The target was a heat-shock protein from an unclassified member of Candidatus Omnitrophota, and the sequence used may represent just one domain of it.

Target sequence: MWRFIMENEILKPTVCPNVLVKHDDKNEGLDVEVDLPAVDKNKIDLTLGESGFCVYAERDDEKYEGCFHLAHLVNKNKAKAKYENGLLKFNVPFKESIKEKNIRIE

The site lay mainly on strands, at target residues D45 to L48, G52 to C54, E65 and C67 to H69. Loop residues G49 to S51, L73, K76 and K95 completed it.

The binder was a nanobody of 116 residues, numbered here sequentially along the chain.

Starting design: EVKLVESGGGLVQPGGSLRLSCAASGSISGIHIVGWYRQTPGKQRDLVADIFRNGVTNYGDSVKGRFTISRDNTKNTVYLQMNSLKPEDTAVYYCYGVGMLGGEYWGQGTQVTVSS

The predicted pose of the binder on its target:
């Protein structure tokens, strides 16, 4: 029995995952949930920048792929992520306190 | 290994324009987020603009409407078109990228000076 395994990756549909973003309980950062059912957690690629993130993951019959803008700049170096029960969850603090600076009035 | 090299900086009058280029000397296909930061002496680097692999762009509030980021994958190059330049845009501009495994890449910087 002969199989063409090298084309299997091209035949899988690519789907944009569902994402939920909300402020965390202390309003110091964002809680993010990405719906990635039945993926191998060792094959999840989460790329985080200050303005948003990209996620890539794969399961037997689908690829998940998407990039998402975050409304607030975040401290990407302090993100913590876990994957459980088909959900990738991470928290990322805001880059800095929003109590901003005054523009000098002349 | 990806190396980022900026060019296009210089001295320009207020209201003028410059176009910065960031050329990658390796495969840029593994970089999901690429963009520009700027830094003035004594301050942290601030995000100016970035572009995601899927084409989504983001801009800092102070440059929105005046700057445009674009990506030419055939040339492994990202551009920052800077219009209506102001003295407060004076800074060193750094190209910046983030790869699939969280690897960060920084250029060496190019000076932009907006002065009459």
């Amino acid at each position: 029995m002969w199989r063409f395994i090298m084309e299997n990756e091209i035949l899988k549909p690519t789907v944009c995952p569902n994402v939920l973003v909300k402020h965390d309980d202390k309003n110091e950062g964002l809680d993010v949930e990405v719906d990635l059912p039945a993926v191998d957690k060792n094959k999840i690629d989460l790329t985080l920048g200050e303005s948003g993130f990209c996620v890539y993951a794969e399961r037997d019959d689908e690829k998940y792929e998407g990039c998402f803008h975050l409304a607030h700049l975040v401290n990407k170096n302090k993100a913590k992520a876990k994957y459980e029960n088909g959900l990738l969850k991470f928290n990322v603090p805001f880059k800095e306190s929003i109590k901003e600076k005054n523009i000098r009035i002349e | 290994e990806v190396k980022l090299v900026e060019s296009g900086g210089g001295l320009v009058q207020p209201g003028g324009s410059l176009r910065l280029s960031c050329a990658a000397s390796g495969s840029i296909s593994g970089i999901h987020i690429v963009g520009w930061y700027r830094q003035t002496p004594g301050k942290q680097r601030d995000l100016v603009a970035d572009i995601f692999r899927n084409g989504v762009t983001n801009y800092g509030d102070s440059v929105k409407g005046r700057f445009t980021i674009s990506r030419d994958n055939t040339k492994n190059t990202v551009y920052l078109q800077m219009n209506s330049l102001k003295p407060e845009d004076t800074a060193v501009y750094y190209c910046y990228g983030v790869g699939m495994l969280g690897g960060e890449y920084w250029g060496q910087g190019t000076q932009v000076t907006v002065s009459s």

All structures and binding outcomes described here were predicted from models of the complex, and none was measured. A script chose the edits, and each trial was compared with the baseline, meaning the best design up to that point. The starting design could not be placed on the target with confidence.

## Trial 1: H32 and V56

The edits were H32→N in CDR1 and V56→I in CDR2. Without a reliable starting pose, neither old residue had contacts that could be assigned.

The pair was predicted to improve binding and became the baseline. Binder N32 hydrogen-bonded to target T47 and lay against T47 and C54, while I56 only grazed target C67 and H69. A compact amide may suit the hydroxyl of T47 better than a histidine ring, but neither edit was tested alone.

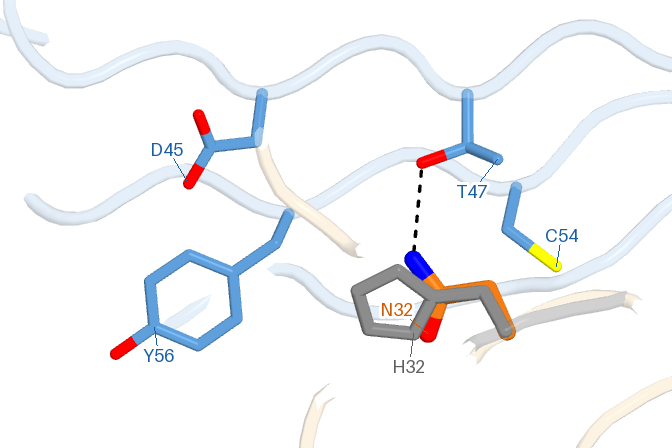
H32→N near target D45, T47, C54 and Y56, with the old side chain in gray, the new one in orange and target residues in blue. These views use one predicted model apiece and draw its polar contacts as dashes; a bond that most other predictions lack is treated as absent in the text.

## Trial 2: F52 and R53

This trial combined F52→E and R53→Y in CDR2. The binder's F52 had rested on target G52 and C67, and its R53 had lightly touched target E65 and C67.

Predicted binding was greatly diminished, and both edits were dropped. The variant had no dependable pose. Putting a carboxylate where a ring had covered a glycine and a cysteine was probably costly, though losing the positive charge near E65 may also have mattered.

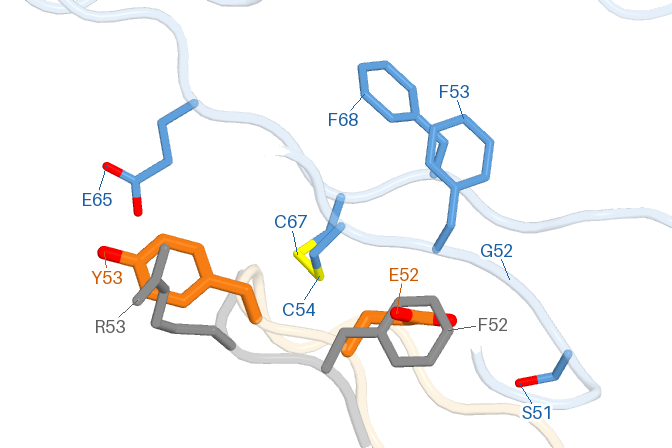
F52→E and R53→Y laid onto the earlier design's pose, with target S51 to C54, E65, C67 and F68.

## Trial 3: Y96

Y96→K changed a tyrosine at the base of CDR3 that had hydrogen-bonded to target K76.

The variant underperformed in silico and was set aside. It could not be positioned confidently. A lysine would have removed the hydrogen-bond acceptor and brought a like charge toward K76, and the missing ring may also have supported the nanobody's own structure.

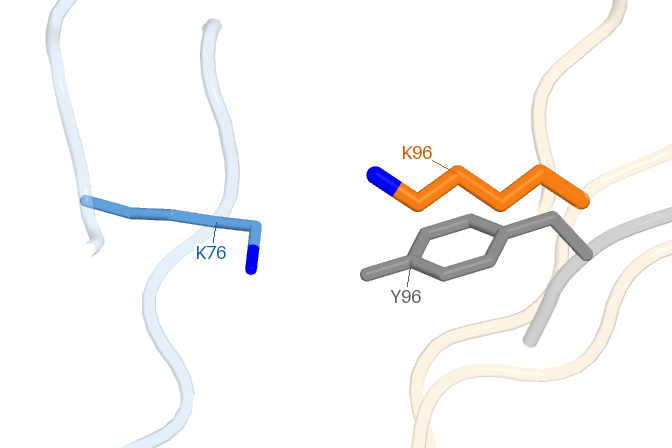
Y96→K beside target K76.

## Trial 4: M100

In CDR3, M100→Q replaced a methionine that had leaned on target Y56.

Predicted binding was essentially unchanged, so the baseline kept methionine. Q100 lay against target D45 instead. The position seemed to accept a flexible side chain of this size whether polar or not.

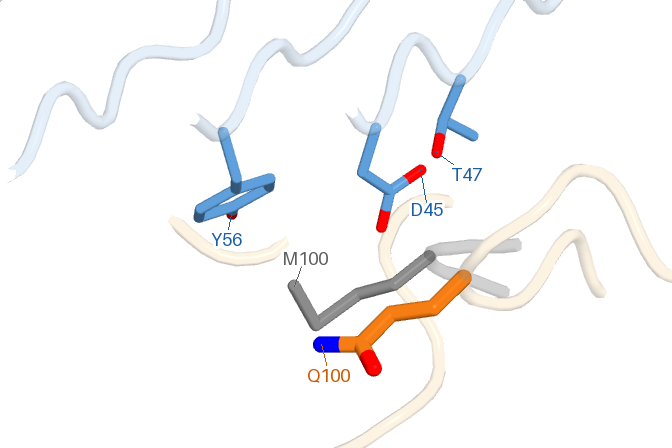
M100→Q with target D45, T47 and Y56.

## Trial 5: N58

The edit was N58→F in CDR2. The asparagine had sat against target S51 and hydrogen-bonded to target H69.

This was predicted to boost binding greatly, and F58 entered the baseline. The ring kept the contact with S51 and reached target L73. Nearby, binder F52 gained contact with target F53, and binder I56 settled against target F68 and H69. Covering the leucine with a hydrophobic ring, together with the closer fit of CDR2, apparently outweighed the lost hydrogen bond.

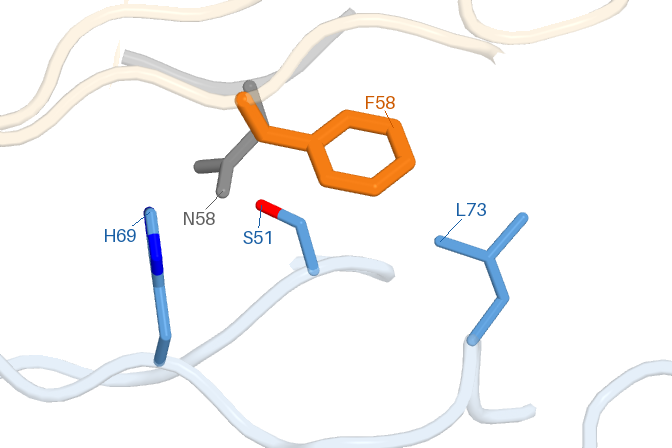
N58→F among target S51, H69 and L73.

## Trial 6: L101 and G102

Adjacent CDR3 residues changed together, as L101→G and G102→Q. L101 had made a backbone hydrogen bond to target D45, which G102 had only brushed.

The variant outperformed the baseline in silico, and both edits were carried forward. G101 preserved the bond to D45, which needed no side chain. Q102 lay against target L48 and hydrogen-bonded to its backbone, while binder I33 lost its packing on target T47. Glutamine's reach to the strand offered a plausible explanation, but added flexibility from G101 could have contributed.

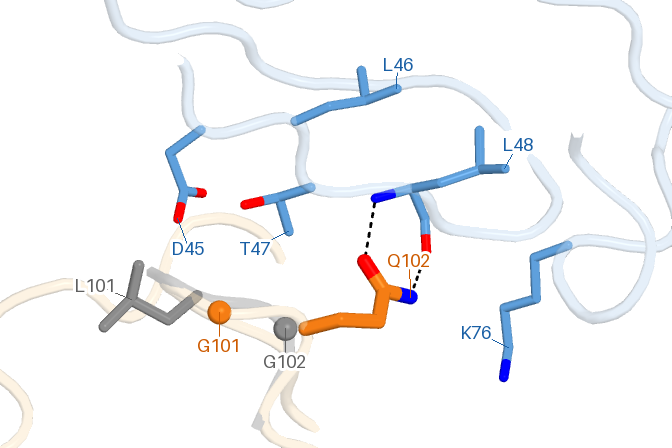
L101→G and G102→Q with target D45 to L48 and K76.

## Trial 7: R53

R53→L replaced the CDR2 arginine, which in the current baseline formed a salt bridge with target E65.

The edit was predicted to impair binding and was not kept. L53 made only glancing contact with target E65 and C67. As a lone substitution, it suggested that the charge pair was useful and that a shorter hydrophobic side chain found little to replace it.

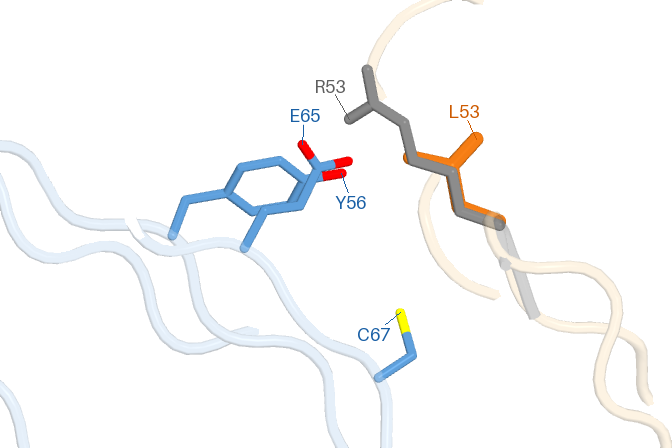
R53→L near target Y56, E65 and C67.

## Trial 8: I31 and V98

The edits were I31→L in CDR1 and V98→I in CDR3. I31 had no consistent contact with the target, and V98 had rested on target T47.

In silico, the variant performed about as well as the baseline, which stayed in place. L31 also lacked a lasting contact, I98 still sat on T47, and binder I33 regained its packing on T47. Both conservative swaps appeared to be tolerated without adding much.

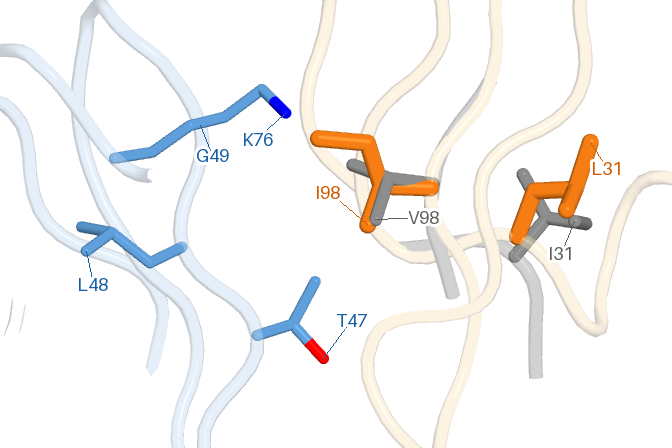
I31→L and V98→I, with target T47, L48, G49 and K76.

## Trial 9: R53 and V98

Here R53→S was paired with V98→I. The arginine had supplied the salt bridge to target E65, and the valine had contacted target T47.

The pair was predicted to impair binding severely and was discarded. I98 stayed on T47, but S53 held no stable contact. Binder F52 lost its packing on target C54, binder T57 its backbone hydrogen bond to target H69, and binder Q102 its packing on target L48. Because V98→I had seemed harmless in trial 8, serine was the likelier cause, perhaps loosening CDR2 as well as removing the charge.

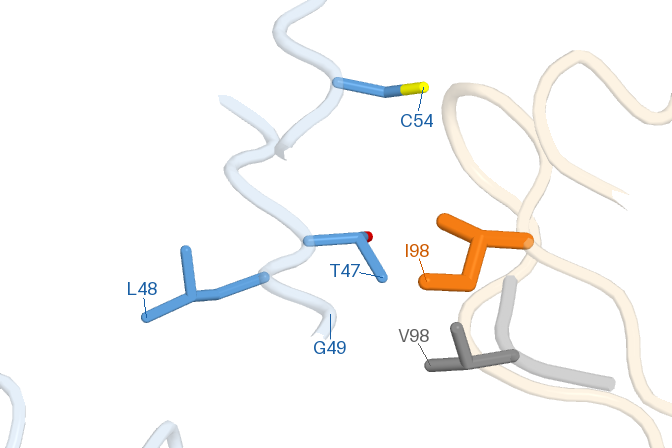
V98→I with target T47, L48, G49 and C54.

## Trial 10: D50 and Y96

This trial joined D50→F in CDR2 with Y96→S in CDR3. Binder D50 had hydrogen-bonded to target S51, while Y96 by now only skimmed target K76.

The variant underperformed by a wide margin in silico, leaving the baseline unchanged. No trustworthy pose emerged. Phenylalanine could not have kept the bond to S51 and may have crowded the interface. Both replacements of Y96 had now accompanied a loss of pose, so a structural role for that ring was also possible.

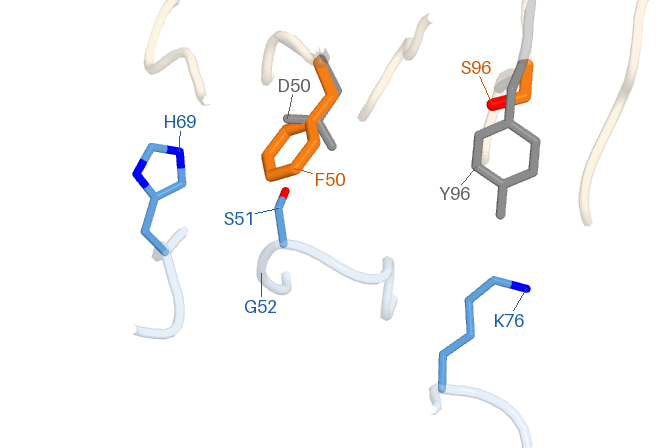
D50→F and Y96→S laid onto the earlier design's pose, with target S51, G52, H69 and K76.

## Trial 11: F58 and E104

F58→Y in CDR2 came with E104→Y in CDR3. F58 had covered target S51 and L73, and E104 had formed a salt bridge with target K76.

Together they were predicted to diminish binding, and neither was retained. Y58 touched the same residues as the phenylalanine, while Y104 lay against K76 without a charge to pair with it. The lost salt bridge was the more evident explanation, although a penalty for the hydroxyl at position 58 could not be excluded.

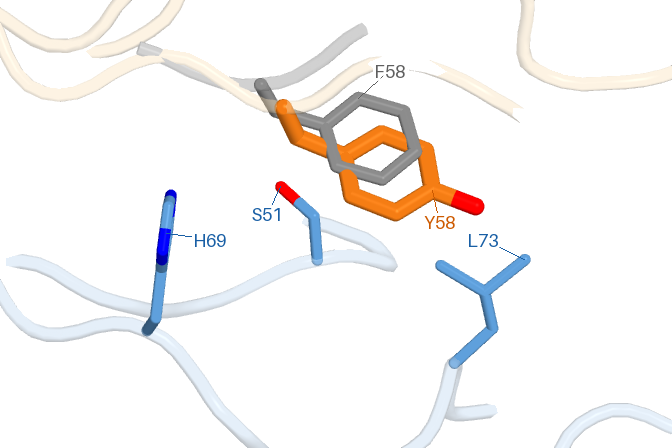
F58→Y with target S51, H69 and L73.

## Trial 12: F58

F58→K exchanged the ring that sat on target S51 and L73 for a flexible, charged side chain.

The lysine variant underperformed in silico, so F58 remained. K58 touched S51 but no longer packed against L73, and binder F52 lost its packing on target C54. Like the original asparagine, lysine left the leucine uncovered, supporting the inference that this position benefited from a broad hydrophobic face.

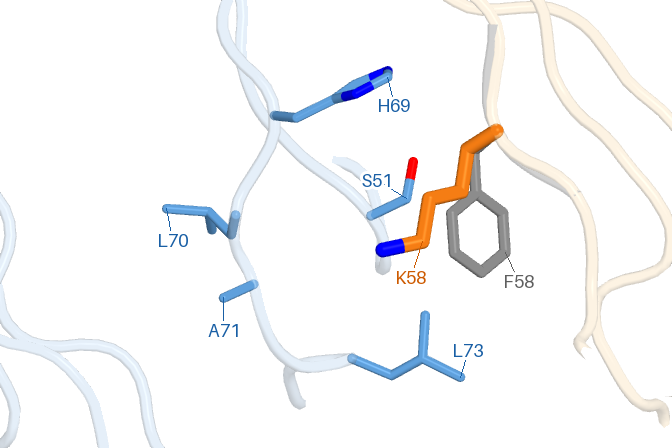
F58→K among target S51, H69, L70, A71 and L73.

## Trial 13: R53 and E104

The edits R53→A and E104→I changed the binder residues that formed salt bridges with target E65 and K76, respectively.

Binding was predicted to be impaired, and the baseline was kept. A53 just grazed target C54, Y56 and C67, and I104 grazed target K76 and N77. Binder I33 regained its packing on target T47. The loss of both charge pairs fitted the outcome, but the contacts did not explain why it was milder than in trial 9.

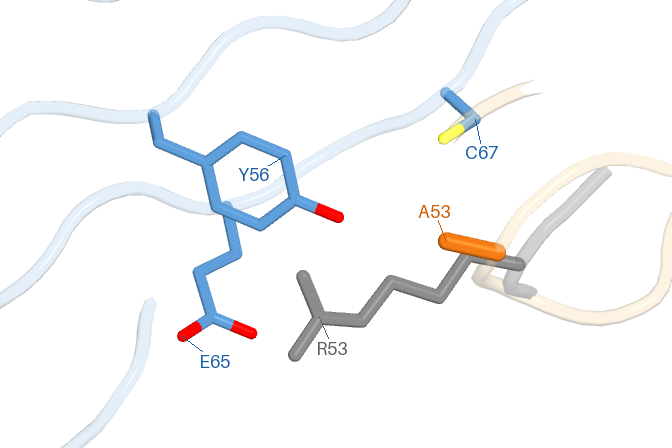
R53→A near target Y56, E65 and C67.

## Trial 14: F52 and V98

F52→D in CDR2 was combined with V98→G in CDR3. In this baseline, binder F52 nestled against target G52, F53, C54, C67 and H69, and V98 lay on target T47.

The model predicted sharply diminished binding, and the edits were rejected. The variant could not be placed reliably. As in trial 2, an acid had replaced the ring on a largely nonpolar patch, a likely source of the loss. Glycine also removed the side chain covering T47, so the effect could not be assigned to one edit.

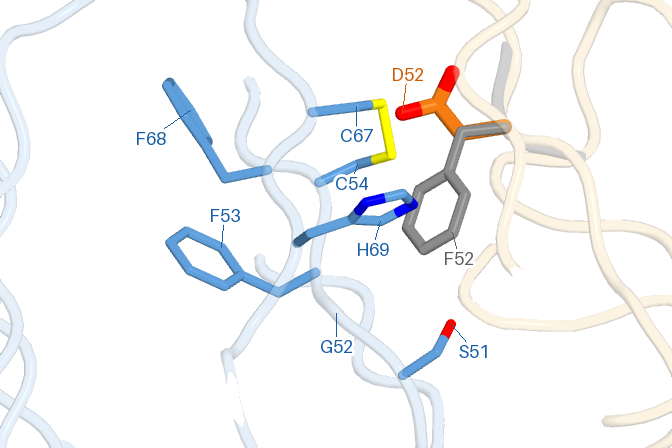
F52→D laid onto the earlier design's pose, with target S51 to C54 and C67 to H69.

## Trial 15: G99

G99→L added a side chain to a CDR3 glycine whose backbone had hydrogen-bonded to target T47.

This edit was predicted to diminish binding and was left out. L99 kept no regular contact with the target. Binder Q102 lost both its hydrogen bond and its packing at target L48, and binder F52 lost its packing on target H69, although binder I33 returned to T47. Glycine probably allowed a close approach or a backbone shape that leucine could not match.

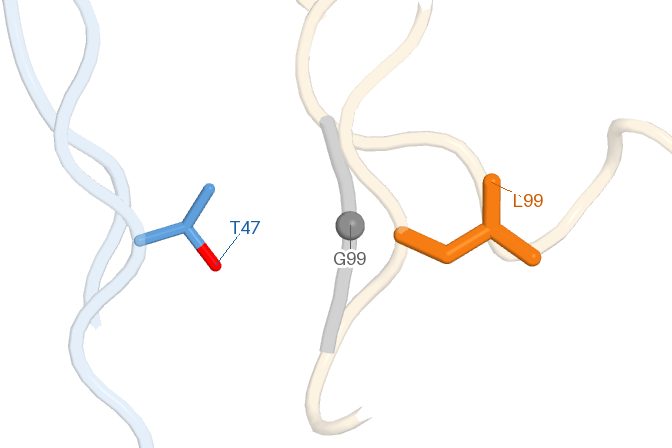
G99→L beside target T47.

## Trial 16: I33 and T57

The edits were I33→V in CDR1 and T57→R in CDR2. I33 had lightly touched target T47 to G49, G52 and C54, and T57 had made a backbone hydrogen bond to target H69.

The variant underperformed in silico and was not adopted. V33 had no persistent contact, while R57 retained the backbone bond. The shorter valine may have left a gap, or arginine may have suited the strand less well, but the contacts did not settle which.

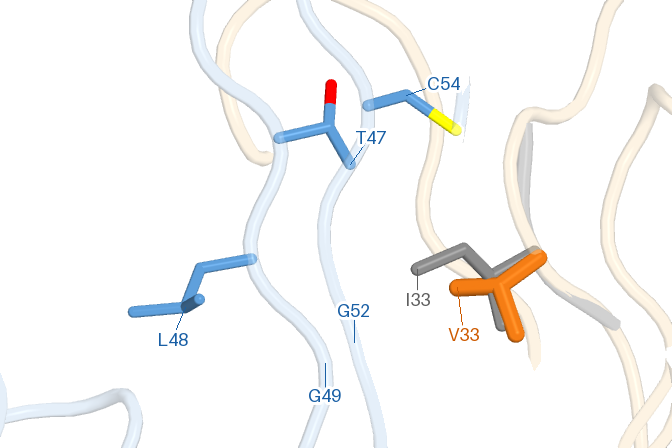
I33→V with target T47, L48, G49, G52 and C54.

## The best design

The best design was the one from trial 6, carrying H32→N, V56→I, N58→F, L101→G and G102→Q. It had a confidently modelled interface and far outperformed the starting design in silico.

Final sequence: EVKLVESGGGLVQPGGSLRLSCAASGSISGINIVGWYRQTPGKQRDLVADIFRNGITFYGDSVKGRFTISRDNTKNTVYLQMNSLKPEDTAVYYCYGVGMGQGEYWGQGTQVTVSS

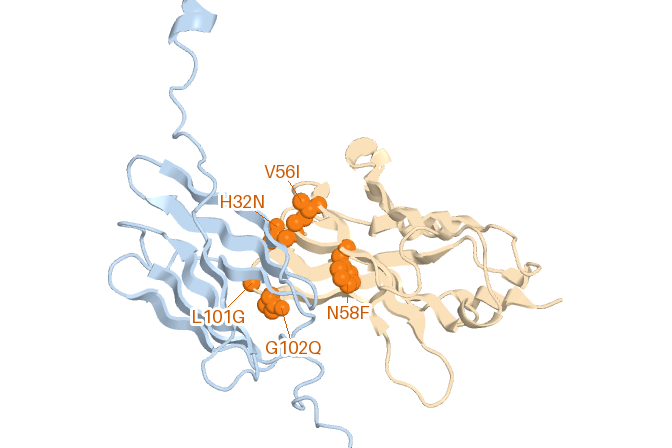
The whole final complex, with the target in pale blue, the binder in pale orange and the side chains that differ from the start as orange spheres.

## What the target favored

The predictions favored hydrophobic side chains in CDR2. The clearest single gain came from binder F58 over target S51 and L73, where asparagine and lysine both did less well. Binder F52 covered the patch around target G52, C54 and C67, and I56 lay along target C67 to H69, backed by hydrogen bonds from binder N54 and the backbone of T57.

Along the target strand from D45 to L48, the models favored close approach and hydrogen bonding. Binder N32 and the backbone of G99 bonded to T47, the backbone of G101 to D45, and Q102 to the backbone of L48. Valine or isoleucine appeared to serve at binder position 98, and positions 31 and 100 tolerated the swaps tried.

The preferred charges were complementary, with binder R53 facing target E65 and binder E104 facing target K76, though only R53 was tested alone. Binder D50 and framework Y37 supplied hydrogen bonds to target S51 and E50, respectively.

The predictions argued against removing the charge at binder position 53, adding bulk at 99, or placing lysine at 58 or 96. Evidence from paired edits also counselled against an acid at 52, a large hydrophobic ring at 50, loss of the acid at 104, and combining valine at 33 with arginine at 57.